Client: The target is the lysozyme inhibitor LprI N-terminal domain-containing protein from Methyloceanibacter methanicus: MLIVAWLLSLSVLSANADPEDGPDRLEAANKVIKKKSEELRTRCLENPDIYLPSDAPDYLQGELYERFCWCYGVNSARMGMAELIRKGADGVKSVRTADRYAHAKCYQQAVELGKQQ

The starting binder is a nanobody, numbered sequentially along its chain: QVQLQESGGGLVQAGGSLRLSCAASGSISDFDLMGWYRQAPGKEREFVAAILVGFLTNYADSVKGRFTISRDNAKNTVYLQMNSLKPEDTAVYYCAVIYSDDGGTEYWGQGTQVTVSS

Structure prediction before any mutation:
Amino acid sequence: MLIVAWLLSLSVLSANADPEDGPDRLEAANKVIKKKSEELRTRCLENPDIYLPSDAPDYLQGELYERFCWCYGVNSARMGMAELIRKGADGVKSVRTADRYAHAKCYQQAVELGKQQ
Amino acid sequence: QVQLQESGGGLVQAGGSLRLSCAASGSISDFDLMGWYRQAPGKEREFVAAILVGFLTNYADSVKGRFTISRDNAKNTVYLQMNSLKPEDTAVYYCAVIYSDDGGTEYWGQGTQVTVSS
């Protein structure tokens, strides 16, 4: 599982931190990211007919599909949190856009990996 | 559709405290914003406090240090602890949720009256 630089950079949290933000807030953010990532991954694993486009290659199944869902869950959670930290209330509207980007990125990576097998 | 129900309002003397609650009928995720707004007679509705992910909080300057927002996602409930109340805090307090999954749709409660007497 690769960490996406967009979402979990400590420098993003530190650079945008209010003076009242401390190590406890970073730890809290990481716990929420983990929880959200696990929720998204589980939903993805349970619903391939929702998360795969109708023209997806037949090889996107089994372990390759599981890798796709892991990638998607982590990236969406991390990018969504980054939007919330940077923008607060305005970032809530960006969460859906971050989710769609994470899905598209991870889908393309899974397609490319499957071509090598 | 989310339905929001506020409670805990009432009459209190200046310097006193109240705790407002807002229960949501549907699921509220950590990435959804929950907040409080208020409206005094003859004035526009104004922002009071908001919370995201249980720790990202924002307050209007007029309530900073006196009000504390919190949420309990297991109960789909947001709270507003109001201390050191002033007559200027008299208003109808509205709960709001901004839902992240649908691009930011806002849902509002019907409001609860808070009256602070001198």
């Amino acid at each position: 599982m690769l960490i996406v630089a967009w979402l979990l950079s400590l420098s993003v949290l530190s650079a945008n931190a209010d003076p009242e933000d401390g190590p406890d807030r970073l730890e809290a953010a990481n716990k929420v990211i983990k929880k959200k990532s696990e929720e998204l991954r589980t939903r993805c694993l349970e619903n391939p007919d929702i998360y795969l486009p109708s023209d997806a290659p037949d090889y996107l199944q089994g372990e390759l599909y599981e890798r796709f869902c892991w990638c998607y869950g982590v990236n969406s959670a991390r990018m969504g949190m980054a939007e919330l930290i940077r923008k607060g209330a305005d970032g809530v509207k960006s969460v859906r856009t971050a989710d769609r980007y994470a899905h598209a990125k991870c889908y393309q990576q899974a397609v490319e990996l499957g071509k090598q097998q | 559709q989310v339905q929001l129900q506020e409670s805990g309002g009432g009459l209190v003397q200046a310097g006193g405290s109240l705790r407002l609650s807002c229960a949501a009928s549907g699921s509220i995720s950590d990435f959804d914003l929950m907040g409080w707004y208020r409206q005094a007679p003859g004035k526009e509705r104004e922002f009071v406090a908001a919370i995201l992910v249980g720790f990202l909080t924002n307050y209007a300057d007029s309530v900073k240090g006196r009000f504390t927002i919190s949420r309990d996602n297991a109960k789909n409930t947001v709270y507003l602890q109001m201390n050191s109340l002033k007559p200027e805090d008299t208003a109808v307090y509205y709960c709001a949720v901004i839902y992240s999954d649908d691009g930011g749709t806002e849902y509002w409660g019907q409001g609860t009256q808070v009256t602070v007497s001198s």

Consultant: All structures and outcomes here are computed predictions of the interface, untested by experiment.

Client: What does p.Gly103Ser in the binder's CDR3 do?

Consultant: Gly103 only grazes target Lys93 and Arg96. The mutant ranks lower, and the model cannot place it reliably on the target. The loop may need a backbone shape that glycine adopts more easily than serine.

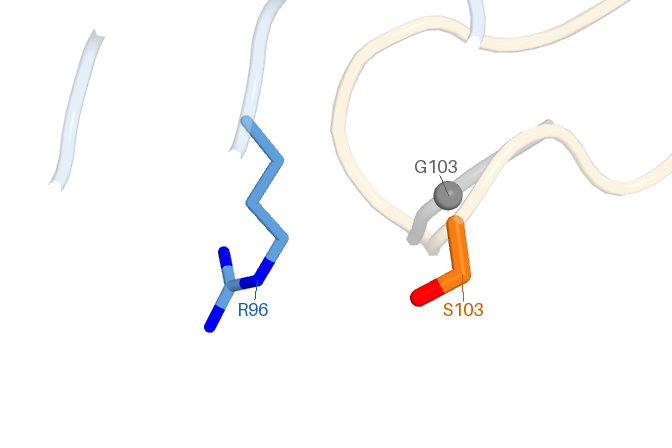
Close-up of p.Gly103Ser near target Arg96, with the old side chain gray, the new one orange and target residues blue. Each close-up shows one of several predicted models, with close polar atoms joined by dashes; the text goes by what most predictions agree on, which may be fewer bonds.

Client: And p.Phe55Met, in CDR2?

Consultant: Phe55 rests against target Ala28, Ala29 and Met81. The predicted effect is negative, with no dependable binding position. Methionine is also hydrophobic, but a flexible chain probably covers this helical surface less well than a flat ring.

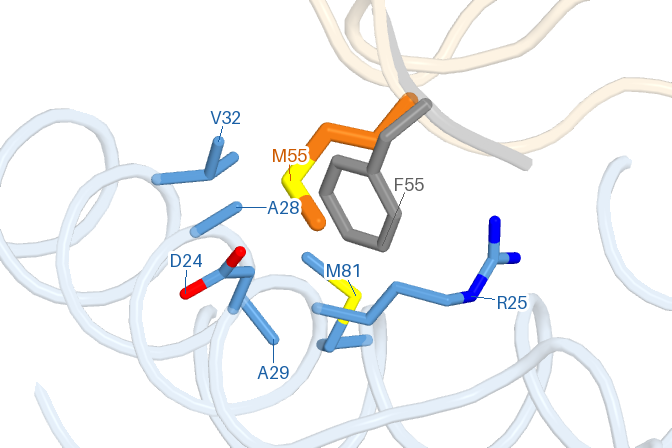
p.Phe55Met, laid onto the parent's pose, near target Ala28, Ala29 and Met81.

Client: What about p.Leu52Ile, also in CDR2?

Consultant: Leu52 contacts target Leu84, Gly88 and Val92. This mutant comes out ahead in the prediction and becomes the parent sequence. Isoleucine keeps those partners, while binder Glu106 gains a salt bridge to target Lys93. The altered branching may subtly reseat the binder.

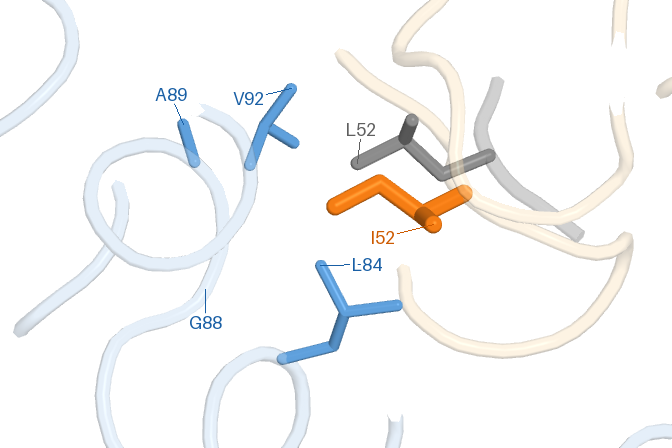
p.Leu52Ile with target Leu84, Gly88, Ala89 and Val92.

Client: How does p.Glu106Leu fare?

Consultant: Glu106, in CDR3, makes that salt bridge to target Lys93. Replacing it is computed to be unfavorable, and the binder's placement becomes uncertain. Leucine cannot pair with a positive charge, which likely explains the setback.

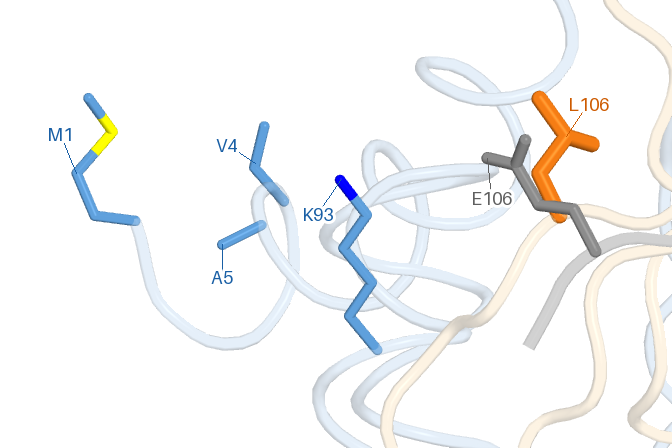
p.Glu106Leu with target Lys93, Met1, Val4 and Ala5.

Client: What happens with p.Ser29Gln in CDR1?

Consultant: Ser29 lightly brushes target Lys36. The mutant ranks lower and has no trustworthy docked arrangement. So faint a contact does little to explain why.

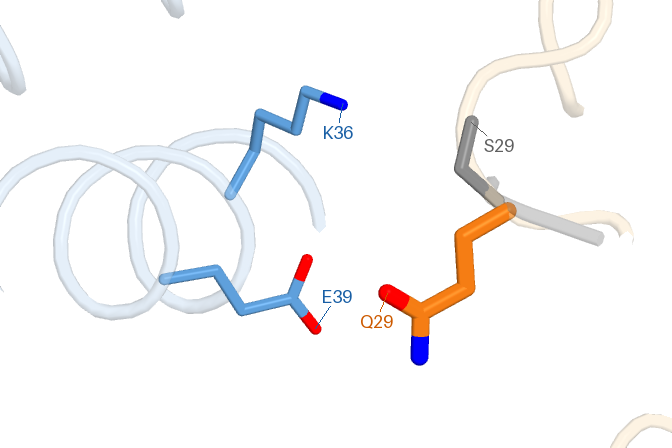
p.Ser29Gln, laid onto the parent's pose, near target Lys36 and Glu39.

Client: And p.Ser29Asp together with p.Val53Leu?

Consultant: Ser29 skirts target Lys36, and Val53, in CDR2, leans on target Val32. The pair comes out far behind in the prediction, without a credible pose. Leucine might crowd the interface, or aspartate might disturb CDR1, but their effects cannot be separated.

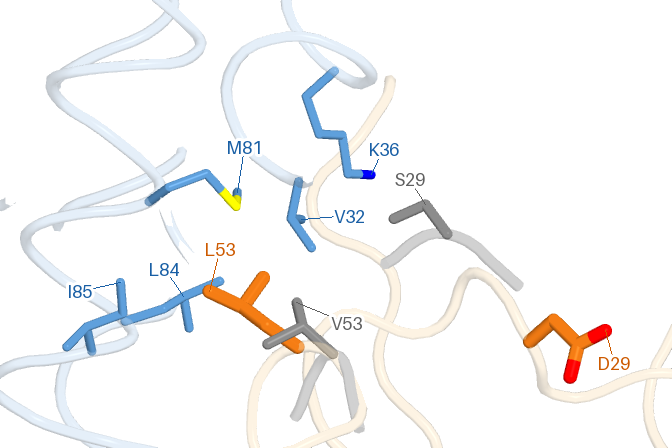
p.Val53Leu and p.Ser29Asp with target Val32, Lys36, Met81, Leu84 and Ile85.

Client: What does p.Val53Ala do?

Consultant: It shortens the side chain facing target Val32. The predicted effect is strongly positive, making this the parent sequence. Alanine still reaches Val32, and binder Asn58 gains a hydrogen bond to the backbone of target Ala89. Binder Asp102 also takes over from Asp101 in making a backbone hydrogen bond to target Arg96. Less bulk plausibly lets the loops settle more comfortably.

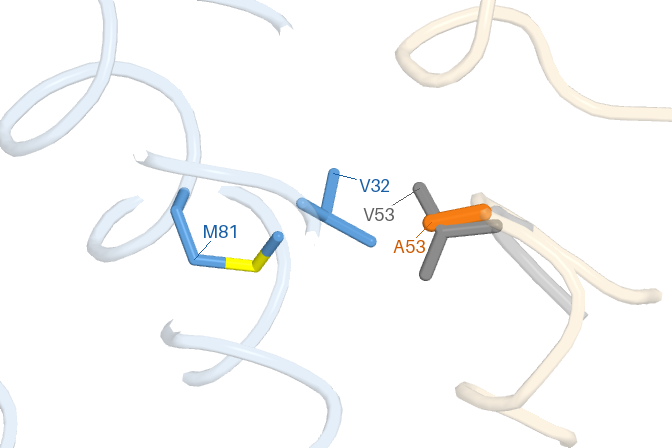
p.Val53Ala with target Val32 and Met81.

Client: How about p.Asn58Tyr in CDR2?

Consultant: Asn58 holds that hydrogen bond to target Ala89. The mutant ranks higher and is carried forward as the parent sequence. Tyrosine bonds to the backbone of target Leu84 instead and lies against Gly88. Glycine leaves its backbone exposed, so the ring probably adds snug packing while the hydroxyl supplies a polar anchor.

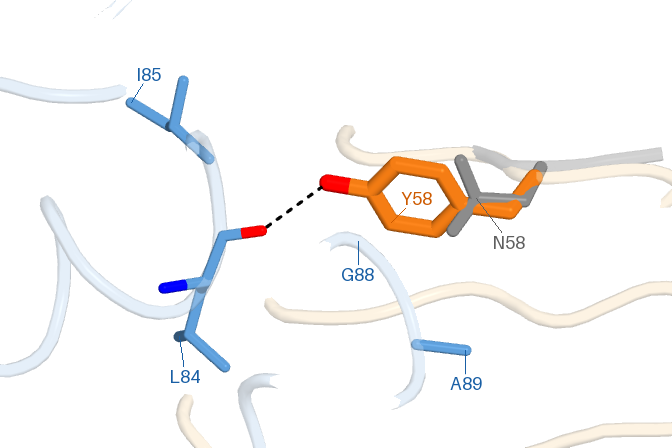
p.Asn58Tyr with target Leu84, Ile85, Gly88 and Ala89.

Client: And p.Phe55Tyr?

Consultant: Phe55 now covers target Ala28, Ala29, Val32 and Met81, and makes a backbone hydrogen bond to Arg25. The mutation is computed to be highly unfavorable. Tyrosine gains a hydrogen bond to the Ala29 backbone but loses Met81 and the Arg25 bond, and binder Asp30 comes off target Val32. Accommodating the hydroxyl seems to displace the ring.

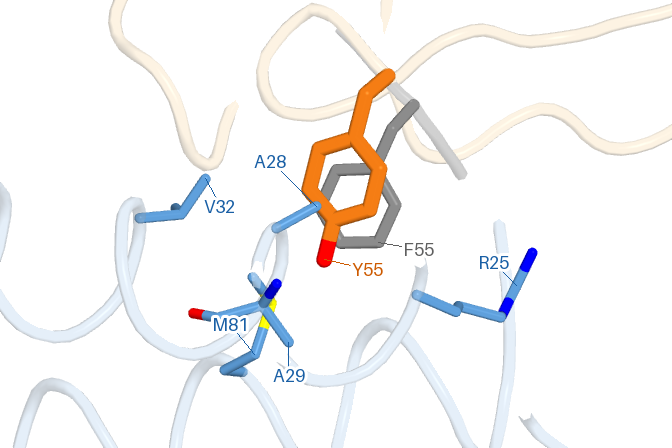
p.Phe55Tyr with target Arg25, Ala28, Ala29, Val32 and Met81.

Client: What about p.Ser100Tyr with p.Gly104Asp, both in CDR3?

Consultant: Ser100 sits against target Val95, while Gly104 hardly reaches target Lys93. This mutant ranks far lower, and no reliable complex emerges. Tyrosine could be too large, or losing glycine could strain the loop; either or both may be responsible.

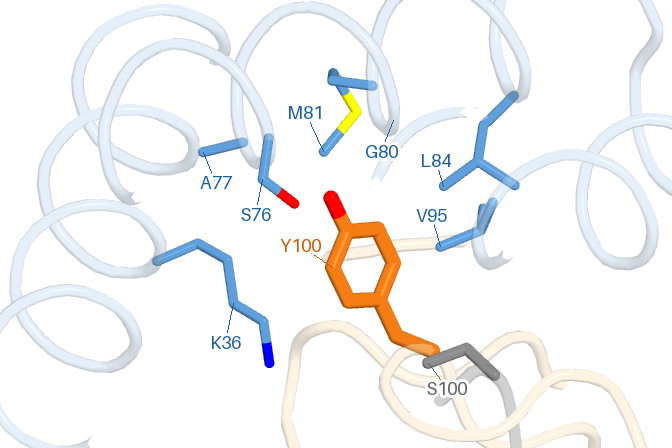
p.Ser100Tyr with target Lys36, Ala77, Gly80, Leu84 and Val95.

Client: How does p.Asp32Ile in CDR1 do?

Consultant: Binder Asp32 has only a glancing contact with target Val92. The predicted effect is strongly negative, leaving the pose in doubt. Although isoleucine might seem a natural partner for valine, aspartate may help shape the binder's own loops.

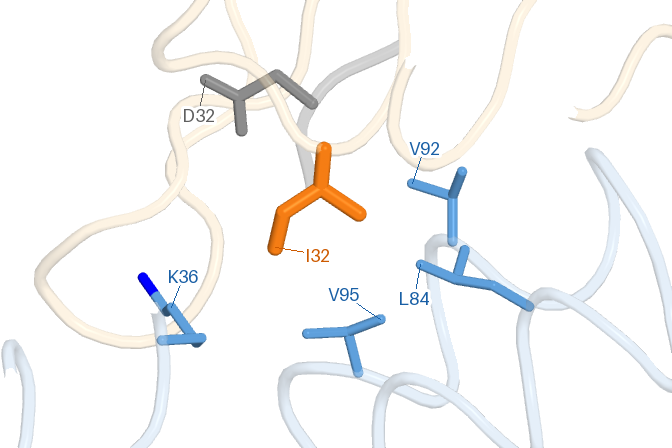
p.Asp32Ile with target Lys36, Leu84, Val92 and Val95.

Client: And p.Leu56Glu in CDR2?

Consultant: Leu56 nestles against target Leu84 and Ile85. The mutant comes out far behind in the prediction, with no settled position on the target. A carboxylate is costly to strip of water, and these hydrophobic neighbors likely offer nothing in return.

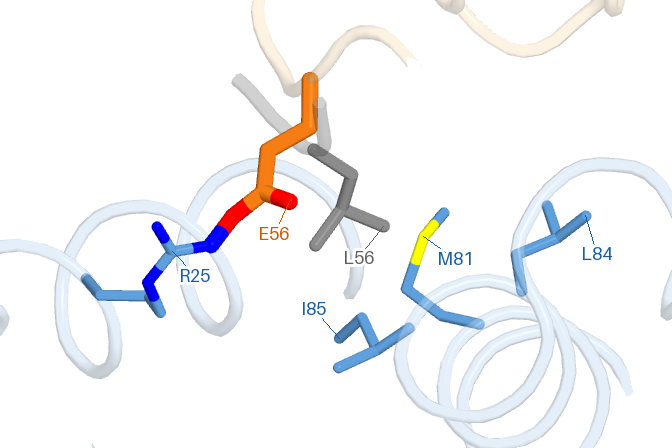
p.Leu56Glu with target Arg25, Met81, Leu84 and Ile85.

Client: What does p.Phe55Asn do?

Consultant: It replaces the ring spanning target Ala28, Ala29, Val32 and Met81 with a small amide. The mutant ranks much lower. Asparagine only skims Ala28, and binder Asp30 and Ala53 both lose target Val32. Binder Leu56 picks up target Arg25 and binder Tyr58 picks up target Ile85, apparently without compensating. With the methionine and tyrosine results, this suggests the site wants a fully nonpolar ring.

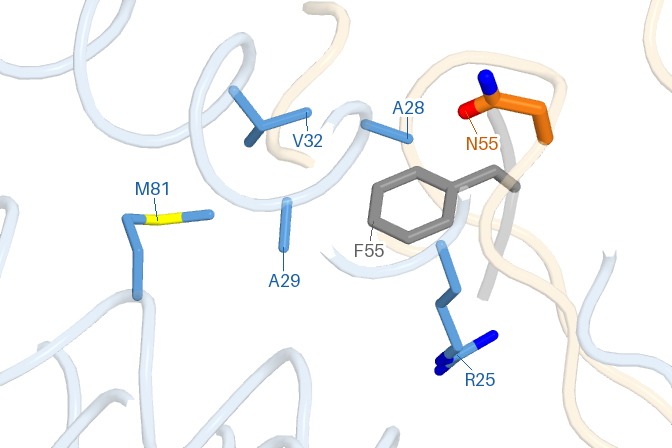
p.Phe55Asn with target Arg25, Ala28, Ala29, Val32 and Met81.

Client: How about p.Phe31Trp with p.Asp102Tyr?

Consultant: Phe31, in CDR1, lies among target Val32, Lys36, Ala77, Gly80, Met81, Leu84 and Val95; Asp102, in CDR3, now only brushes target Arg96. The combination is computed to be highly unfavorable. Tryptophan keeps the same neighbors, tyrosine finds no lasting partner, and binder Asp30 loses target Val32. A crowded pocket or the loss of an acid near arginine could be the cause, but neither mutation is tested alone.

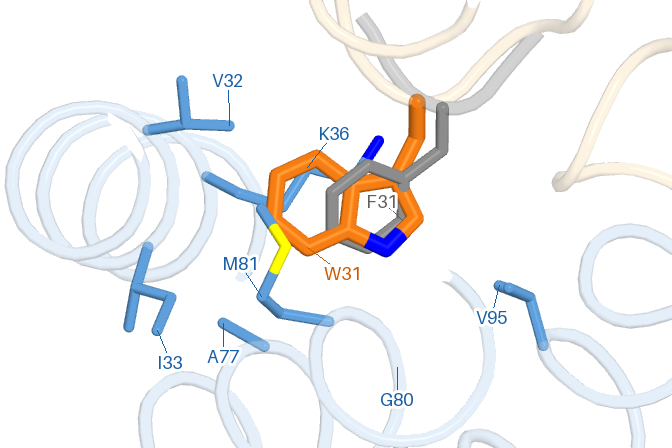
p.Phe31Trp with target Val32, Lys36, Ala77, Gly80, Met81 and Val95.

Client: What does p.Gly103Ser do in the current parent sequence?

Consultant: Gly103 still just skims target Lys93 and Arg96. Here the predicted effect is strongly negative. Serine makes no persistent target contact, although binder Ser100 gains target Val92. Setbacks in both backgrounds support the idea that the loop needs glycine's freedom.

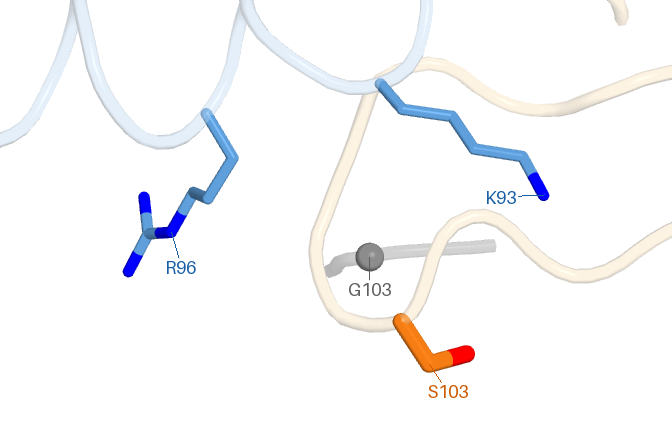
p.Gly103Ser with target Lys93 and Arg96.

Client: And p.Ile52Phe together with p.Tyr99Leu?

Consultant: Ile52 at this stage contacts target Leu84, and binder Tyr99, in CDR3, grazes target Val92. The mutant comes out ahead in the prediction, so both mutations enter the parent sequence. Phe52 spans target Leu84, Ala89 and Val92, while Leu99 stays marginal and binder Leu56 loses target Ile85. Broader hydrophobic coverage by the ring is a plausible reason, though the credit cannot be assigned to one mutation.

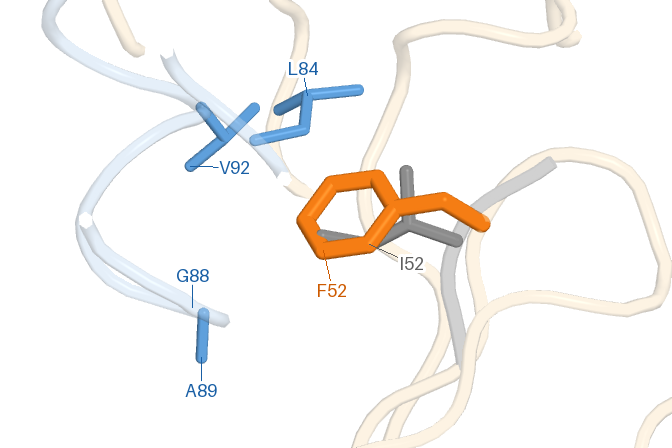
p.Ile52Phe with target Leu84, Gly88, Ala89 and Val92.

Client: What about p.Leu56Phe?

Consultant: Leu56 now rests on target Leu84. This mutant ranks far lower and cannot be docked with confidence. Since glutamate also fares poorly here, the position seems to need both hydrophobicity and leucine's shape; a rigid ring may not fit.

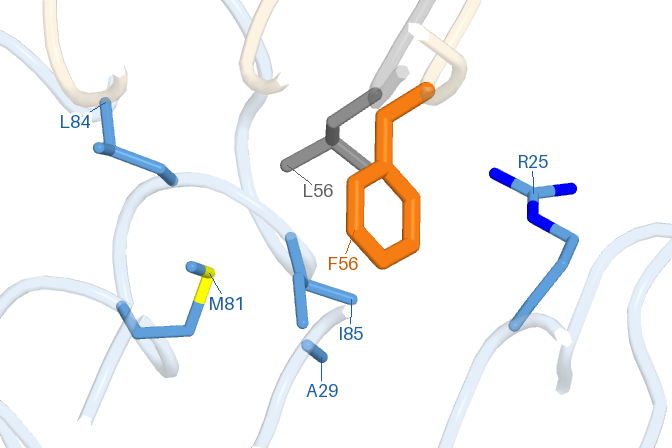
p.Leu56Phe with target Arg25, Met81, Leu84 and Ile85.

Client: How does p.Asp101Leu in CDR3 fare?

Consultant: Asp101 sits at the fringe of target Lys36, Arg43 and Arg96. The mutation is computed to be very unfavorable. Leucine contacts target Val95 and Asp99, and binder Leu56 regains target Ile85, but binder Glu106 loses its salt bridge to target Lys93. Aspartate probably suits these positive surroundings even without close contact, and may help position the loop.

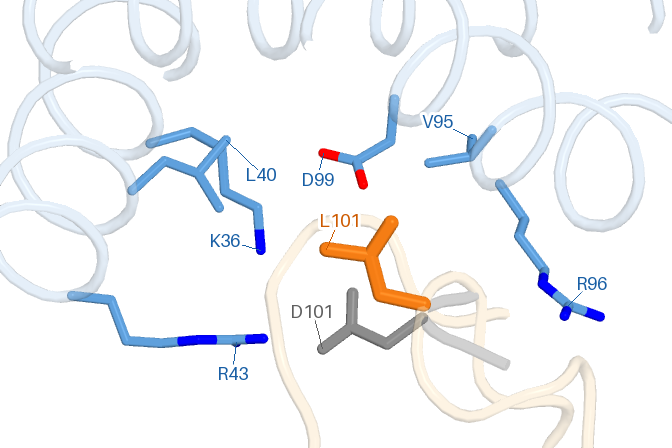
p.Asp101Leu with target Lys36, Arg43, Val95, Arg96 and Asp99.

Client: Which design is best overall?

Consultant: The one carrying p.Leu52Phe, p.Val53Ala, p.Asn58Tyr and p.Tyr99Leu relative to the start. It ranks far higher than the starting nanobody and has a confidently predicted interface.

Its sequence is: QVQLQESGGGLVQAGGSLRLSCAASGSISDFDLMGWYRQAPGKEREFVAAIFAGFLTYYADSVKGRFTISRDNAKNTVYLQMNSLKPEDTAVYYCAVILSDDGGTEYWGQGTQVTVSS

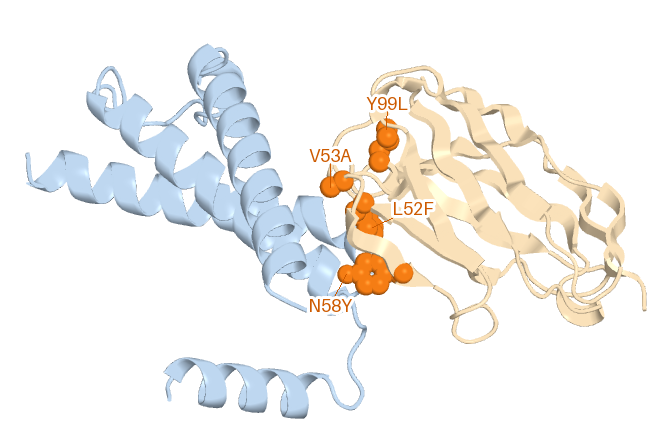
The whole final complex, with the target pale blue, the binder pale orange and side chains that differ from the start as orange spheres.

Client: So what does this target want from a binder?

Consultant: The predictions favor well-fitted hydrophobic side chains across its helices. Binder Phe31 sits among target Ala77, Gly80, Met81, Leu84 and Val95, and binder Phe55 covers target Ala28, Ala29, Val32 and Met81. Binder Phe52, favored alongside Leu99, spans target Leu84, Ala89 and Val92, with binder Leu33, Phe47 and Ile98 adding to that patch. Size matters: binder position 53 does best with a small alanine, 56 with leucine, and 58 with a tyrosine that both packs and hydrogen-bonds to the target backbone.

Around this core, the predictions favor acids facing the target's positive charges. Binder Asp30 pairs with target Lys35 and Glu106 with target Lys93, while Asp101 and Asp102 lie near target Arg96, the latter bonding through its backbone.

They disfavor replacing binder Phe55, even conservatively, putting glutamate or phenylalanine at 56, and swapping Asp32, Asp101 or Glu106 for hydrophobic residues. Binder Ser29 and Gly103 are also best kept, since a residue with little target contact can still matter to the predicted fit.